The target was the transcription antitermination factor NusB from Pseudomonas: MNPRLAAARALAAVLAGKASLGSSLPPLLDKVEQRDRGLAQDLAFGTARWQPRLALIADKLLQKPFKAADRDVEALLLIGLYQLFYTRIPAHAAIGETVACVDKLKKPSLKGLLNAVLRNAQRDGEALIASLERDPVLHSAHPRWLQKALKAHWPEQWQAICAANNAHPPLILRVNRR

The starting binder was a 68-residue minibinder: QEYFDIVFFSPAELARKDEVYFSAEAMRIMGEKGIEFFESLGFRVLRLDGRPYSPDDPDAQTVRLVRR

The site was a largely helical surface, where the binder lay across the target's Trp145, Trp154, Ile161 and Asn165. Every structure here, and every gain, loss or lack of change, was estimated by computation rather than measured. Each variant mutated the incumbent, the best binder so far, and was compared with it.

## Variant 1

We began with Tyr3Leu + Phe37Val. Tyr3 rested on target Leu171, while Phe37, in the binder's fourth helix, covered target Leu146, Ala149, His153 and Trp154. Predicted binding was much weaker. In a different pose, Leu3 made a backbone hydrogen bond with target Asn176, and Val37 reached only His153 and Trp154. Valine was probably too short to span that patch.

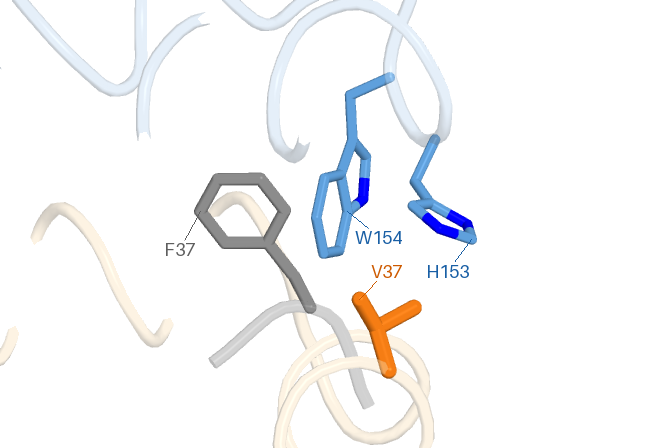
Phe37Val beside target His153 and Trp154, with the old side chain gray, the new one orange and the target blue. Throughout, dashed lines are the polar contacts of just the one model drawn; a bond that most other predictions lack is treated as absent in the text.

## Variant 2

In Leu48Thr + Gln61Met, both positions lay in loops: Leu48 had no lasting target contact, and Gln61 grazed target His168. Predicted binding was essentially unchanged, and the starting design stayed. The pose shifted and Met61 settled on target Pro170, but that nonpolar contact apparently added little.

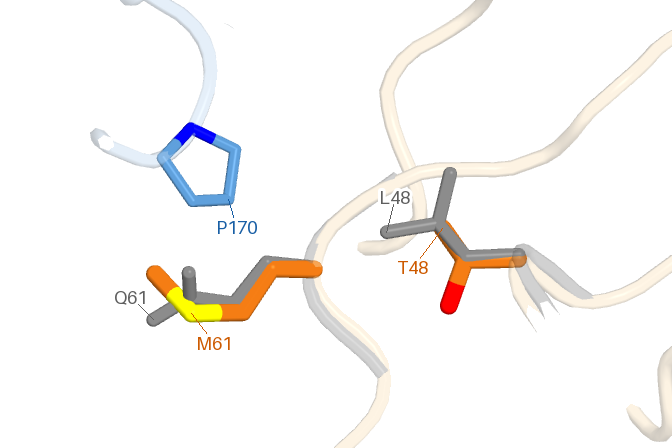
Gln61Met and Leu48Thr, with target Pro170.

## Variant 3

Ser10Leu + Pro11Leu changed two neighbors of target Trp145, which Ser10 brushed and Pro11 lay against. The pair was predicted to impair binding severely, and no reliable pose emerged. Proline restricts the backbone, so losing it may have loosened the start of the second helix as well as the contact with tryptophan.

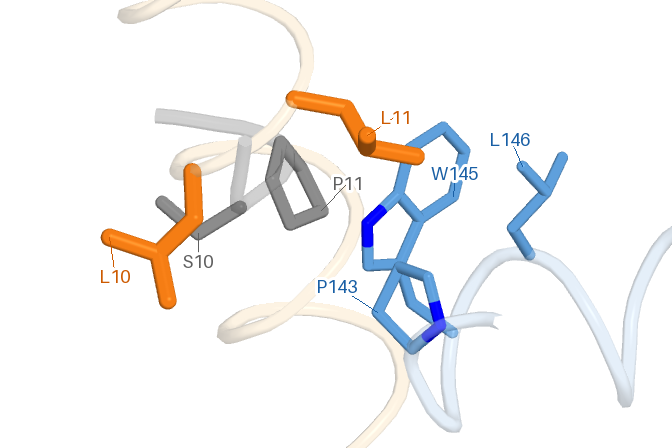
Ser10Leu and Pro11Leu near target Pro143, Trp145 and Leu146.

## Variant 4

Phe8Lys + Leu48Ile replaced two residues without steady target contacts. Predicted binding stayed about level, so neither was kept. In a shifted pose, Lys8 hydrogen-bonded to target Asn166 and the backbones of Arg49 and Ala141, and touched His142 and Pro143, while binder Val7 lost Pro143. The new bonds may only have repaid the cost of taking lysine out of water.

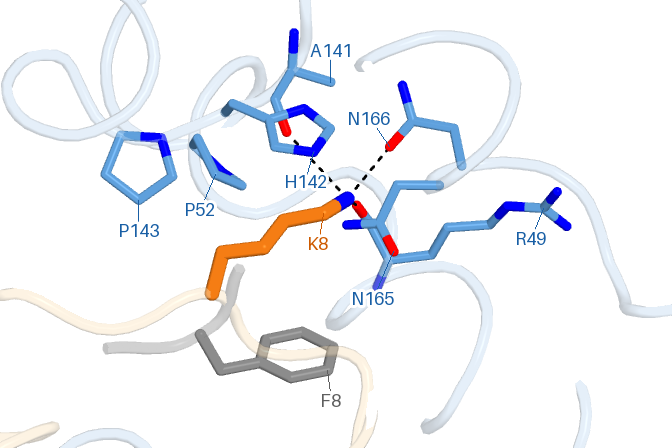
Phe8Lys among target Arg49, Ala141, His142, Pro143 and Asn166.

## Variant 5

Phe37Trp + Leu41Asn altered the phenylalanine on the target's Leu146-to-Trp154 patch and a leucine with no regular partner. This variant was expected to be a weaker binder. Trp37 lost target His153 and the pose moved; binder Arg16 gained a hydrogen bond to the backbone of target Gly17, but binder Val7 left Pro143. The larger ring may have fitted poorly, or asparagine may have unsettled the helix.

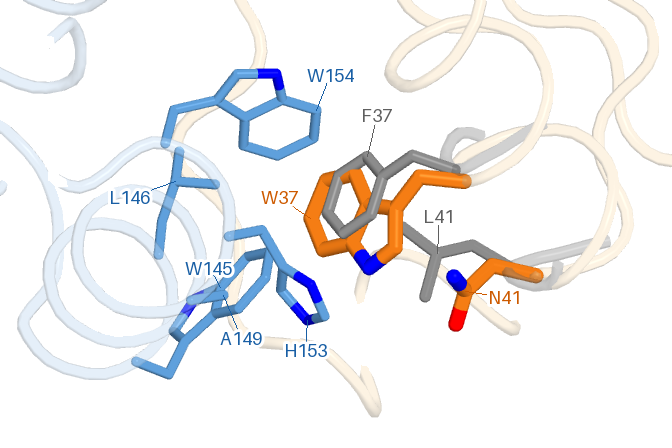
Phe37Trp and Leu41Asn, with target Leu146, Ala149, His153 and Trp154.

## Variant 6

Next came Val7Leu + Lys17Arg + Ile29Leu + Gln61Arg. Val7 touched target His142 and Pro143, and Ile29 touched Gln157, Ala160 and Ile161; Lys17 had no steady partner, and Gln61 skimmed His168. Predicted binding was stronger, and this became the incumbent.

The pose shifted, with Leu7 against target Pro52 and His142, and Arg17 hydrogen-bonded to the backbone of Ala19. Leu29 lost Gln157, and Arg61 just reached Pro169. Binder Phe4 gained target Ala48 and Arg49, and binder Phe9 gained Val14. A broader footprint plausibly helped, though no single mutation could be credited.

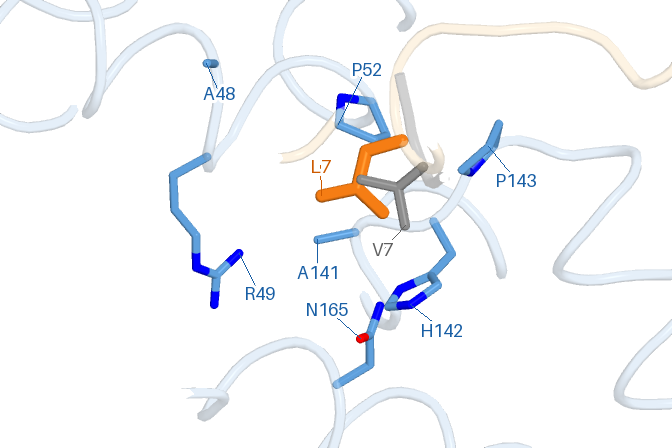
Val7Leu among target Arg49, Pro52, His142 and Pro143.

## Variant 7

Ser23Ala + Phe37Tyr removed one hydroxyl and added another. Ser23 hydrogen-bonded to the backbone of target Ala164 and, through its own backbone, to Asn165; Phe37 held its usual patch. Predicted binding was sharply reduced. As the pose shifted, Ala23 kept Asn165 but lost the Ala164 bond, and Tyr37 lost Leu146 and Ala149. Binder Ile6 and Phe9 also lost contacts. Serine's hydroxyl was probably useful, and tyrosine's may have been unwelcome beside nonpolar side chains.

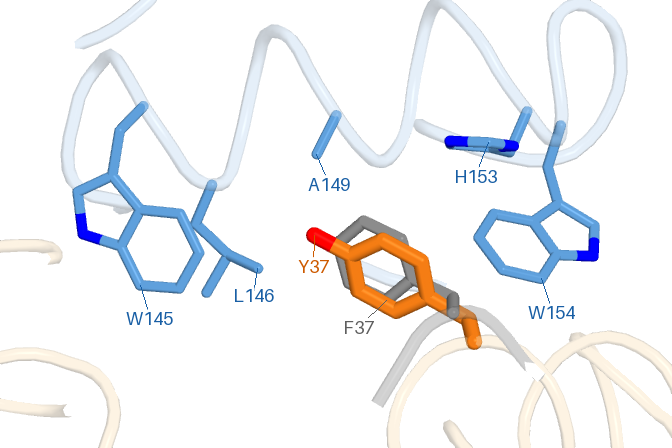
Phe37Tyr near target Leu146, Ala149, His153 and Trp154.

## Variant 8

Glu2Arg + Glu19Val replaced two acidic residues, neither in steady contact with the target. The change was predicted to improve binding, and both mutations were carried forward. Neither new side chain found a partner, although binder Asp5 gained a hydrogen bond to the backbone of target Leu21, and binder Phe9 lost Val14. The contacts did not clearly explain the gain; reduced negative charge, or valine's liking for a strand, may have contributed.

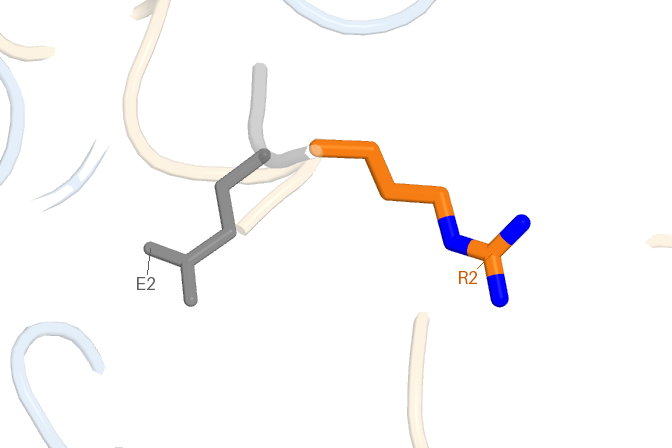
Glu2Arg, with no target residue close enough to be drawn.

## Variant 9

Phe9Ile + Arg17Leu + Ser23Gln + Arg61Phe involved four contacts. Phe9's backbone bonded to target Trp145, Arg17 to Ala19, and Ser23 to Ala164 and Asn165, while Arg61 now leaned on Pro170. This was expected to be a far weaker binder, and it could not be placed with confidence. Leucine cannot reproduce arginine's hydrogen bond, and glutamine may have been too long for serine's place.

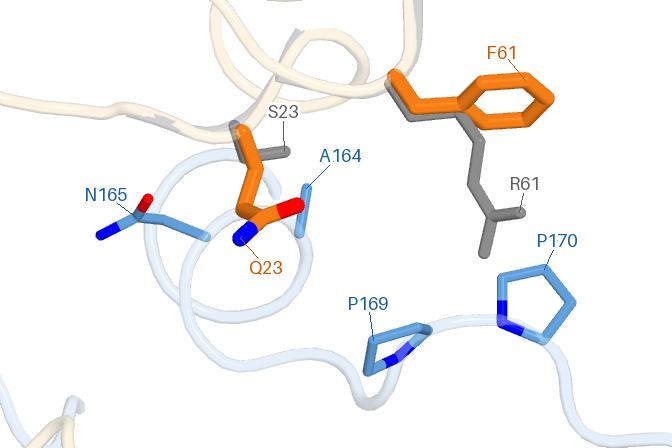
Ser23Gln and Arg61Phe near target Ala164, Asn165, Pro169 and Pro170.

## Variant 10

We then had Leu7Asp + Phe8Arg + Arg17Ala + Gly34Ala. Leu7 sat against target Arg49, Pro52 and His142, and Phe8 by now lay among target Leu11, Val14, Leu15, Ala48 and Gln51. Arg17 bonded to Ala19, and Gly34 grazed Trp154. Predicted binding fell steeply, leaving no dependable pose. Charges facing largely nonpolar surfaces were a likely cause. Lysine had been tolerated at position 8 earlier, but Phe8 had then held no steady contact.

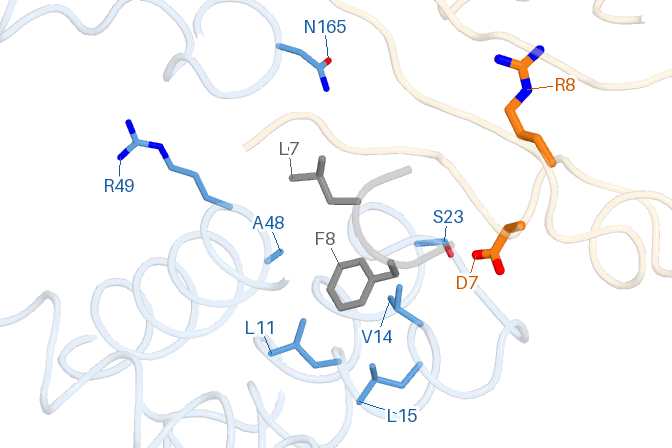
Phe8Arg and Leu7Asp near target Leu11, Val14, Leu15, Ala48 and Arg49.

## Variant 11

Ser23Ala + Met30Phe changed the serine bonded to target Ala164 and Asn165, and a methionine that lay on Trp154 and Ile161 and bonded to Trp154 through its backbone. Predicted binding was far weaker, with no trustworthy pose. Besides the missing hydroxyl, a rigid ring may not have fitted where flexible methionine did.

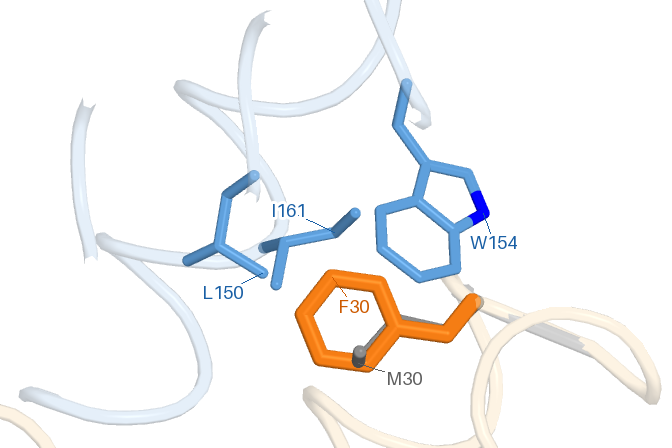
Met30Phe beside target Leu150, Trp154 and Ile161.

## Variant 12

In Arg2Asn + Leu29Ile, the arginine had no steady partner, and the leucine touched target Ala160 and Ile161. Predicted binding was improved, giving a new incumbent. Asn2 rested on target Phe45, the restored Ile29 regained Gln157, and binder Leu7 picked up Pro143. This extra packing may explain the gain. Since each direction of the swap at position 29 had accompanied an improvement, either side chain seemed acceptable there.

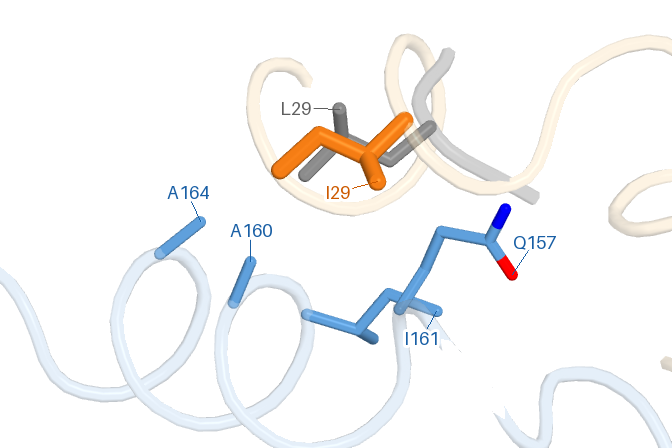
Leu29Ile against target Gln157, Ala160, Ile161 and Ala164.

## Variant 13

Pro11Leu + Ser23Asp revisited the proline on target Trp145 and the serine at Ala164 and Asn165. Together they were predicted to impair binding greatly, and the complex was too uncertain to read. Aspartate cannot donate a side-chain hydrogen bond to a backbone carbonyl as serine can, although losing the proline might have been enough.

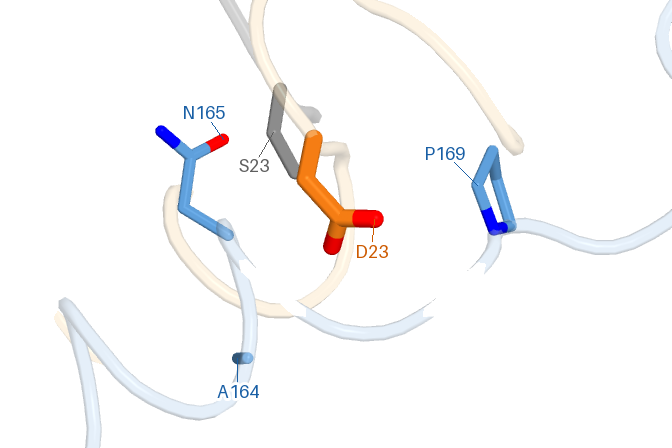
Ser23Asp near target Ala164, Asn165 and Pro169.

## Variant 14

Tyr3Leu + Leu7Ile came next. Tyr3 now lay on target Asn165 and Pro169 and hydrogen-bonded to the backbone of Ala167; Leu7 touched Arg49, Pro52, His142 and Pro143. Predicted binding was greatly reduced. Ile7 kept all those partners, but Leu3 moved to target Phe45 and Arg49. Binder Asn2 lost Phe45, and binder Phe4 traded Ala48 and Arg49 for Asn165. That rearrangement suggested tyrosine had anchored the binder's N-terminus, though isoleucine could also have contributed.

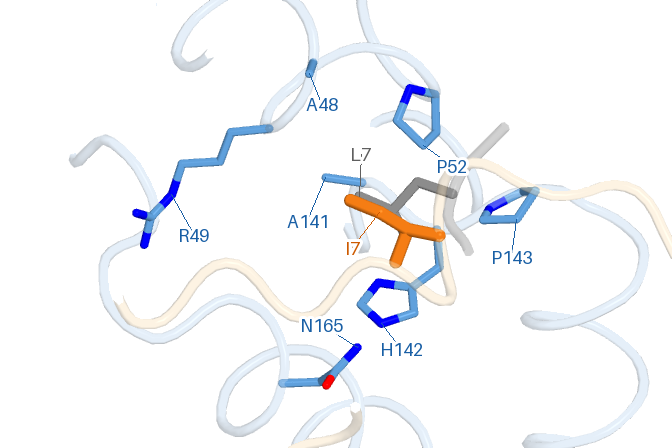
Leu7Ile among target Arg49, Pro52, His142 and Pro143.

## Variant 15

Phe4Leu + Leu7Phe + Phe8Lys + Lys33Ile mostly concerned the first helix. Phe4 touched target Ala48, Arg49 and Asn166, Leu7 lay by Pro52, and Phe8 by Val14 and Leu15. Lys33 lay along target His153 and Trp154, bonding to the His153 backbone. The variant was expected to be a much weaker binder and gave no credible pose. Crowding at position 7, charge at 8 and lost contacts at 4 and 33 were all possible causes.

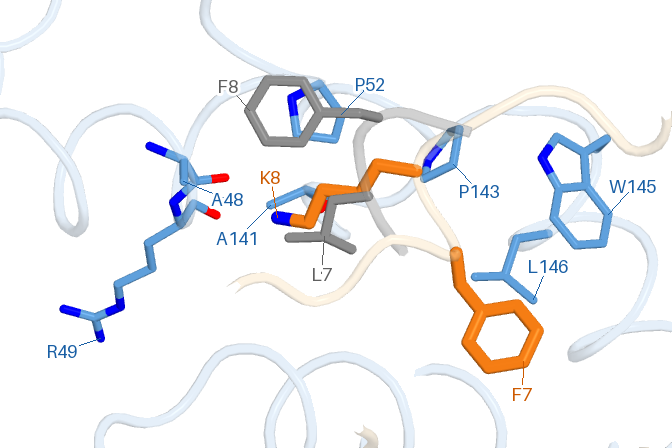
Leu7Phe and Phe8Lys near target Ala48, Arg49, Pro52 and Pro143.

## Variant 16

Pro11Val + Arg17Leu replaced the proline on target Trp145 and the arginine bonded to the Ala19 backbone. Predicted binding was considerably weaker. Neither new residue held a contact, and in the shifted pose binder Asn2, Tyr3 and Phe4 each lost a partner. The two original residues may therefore have helped position distant parts of the interface.

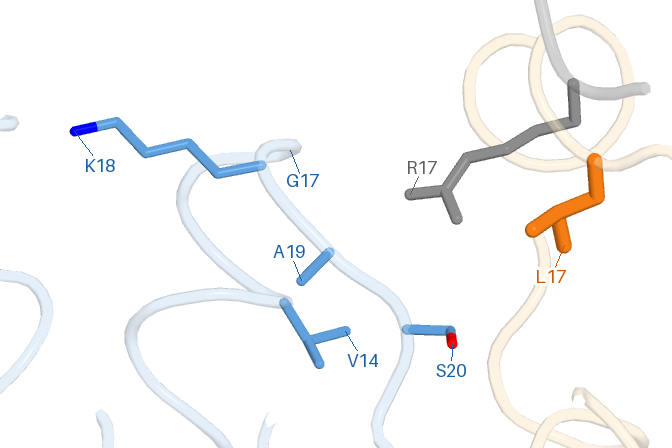
Arg17Leu near target Gly17, Lys18, Ala19 and Ser20.

## Variant 17

In Leu7Met + Pro11Ile + Met30Gln + Gly34Met, Leu7 had been against target Pro52 and its neighbors, Pro11 on Trp145, Met30 on Trp154 and Ile161, and Gly34 at the edge of Trp154. Predicted binding dropped heavily, and no pose was convincing. Added polarity at position 30 and bulk at 34 may have disturbed packing around Trp154, but the proline was also gone.

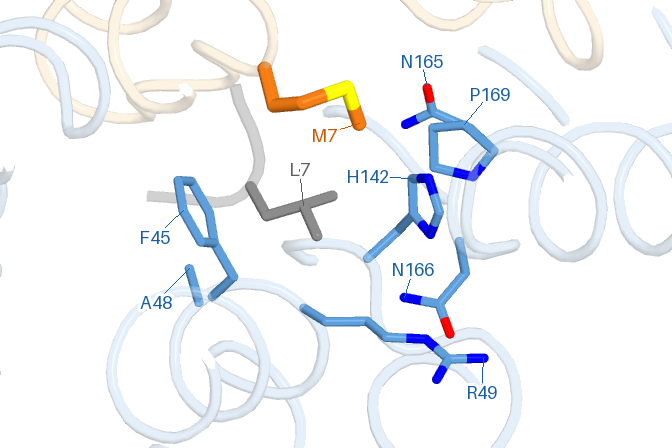
Leu7Met near target Ala48, Arg49, His142 and Asn165.

## Variant 18

Tyr3Trp + Phe8Met + Phe22Asn + Phe37Leu exchanged four aromatics. Tyr3 bonded to target Ala167, Phe8 lay by Val14 and Leu15, Phe22 rested on Asn165, and Phe37 spanned Leu146 to Trp154. The set was predicted to impair binding substantially. Met8 kept its partners, but Trp3 lost the hydrogen bond, Asn22 hardly reached Asn165, and Leu37 retained only Trp154. Binder Asn2 and Phe4 lost contacts too, which probably added to the cost despite binder Phe9 regaining target Val14.

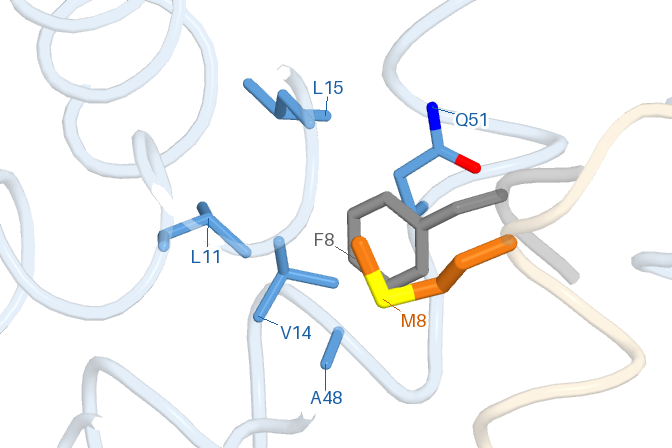
Phe8Met among target Leu11, Val14, Leu15, Ala48 and Gln51.

## What the target wants

The best design was variant 12: QNYFDILFFSPAELARRDVVYFSAEAMRIMGEKGIEFFESLGFRVLRLDGRPYSPDDPDARTVRLVRR

It differed from the start by Glu2Asn + Val7Leu + Lys17Arg + Glu19Val + Gln61Arg. Its predicted binding was much stronger, and its interface was modelled with confidence.

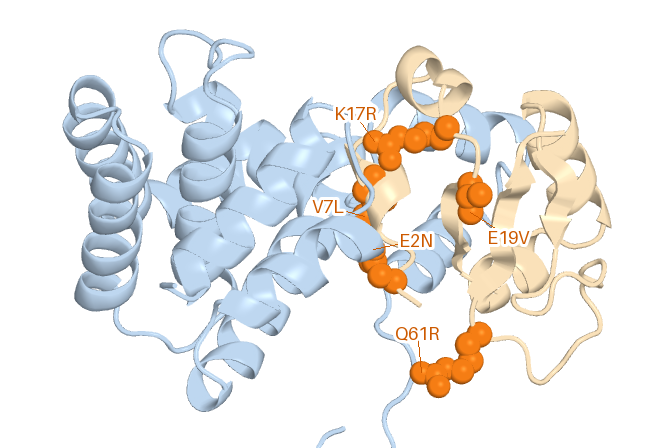
The final complex, with the target pale blue, the binder pale orange and side chains that differ from the start as orange spheres.

Mutations always came in groups, so preferences at single positions remained inferences. The predictions favored a nonpolar face on the binder's first helix: Phe4 on target Ala48 and Arg49, Leu7 against Pro52 and His142, and Phe8 among Leu11, Val14 and Leu15. They also favored Pro11 on target Trp145, isoleucine or leucine at 29 against Ile161, flexible Met30 on Trp154, and Phe37 across Leu146, Ala149, His153 and Trp154, where smaller, larger and more polar replacements all lost contacts.

Around this packing, the favored designs hydrogen-bonded to the target's backbone: binder Tyr3 to Ala167, Asp5 to Leu21, Arg17 to Ala19, Ser23 to Ala164, Lys33 to His153 and Arg61 to Pro170. The predictions argued against removing the hydrogen-bonding groups at 3, 17 and 23, replacing Pro11 or Phe37, enlarging Gly34, or putting charges at 7 and 8 once that helix lay against the target.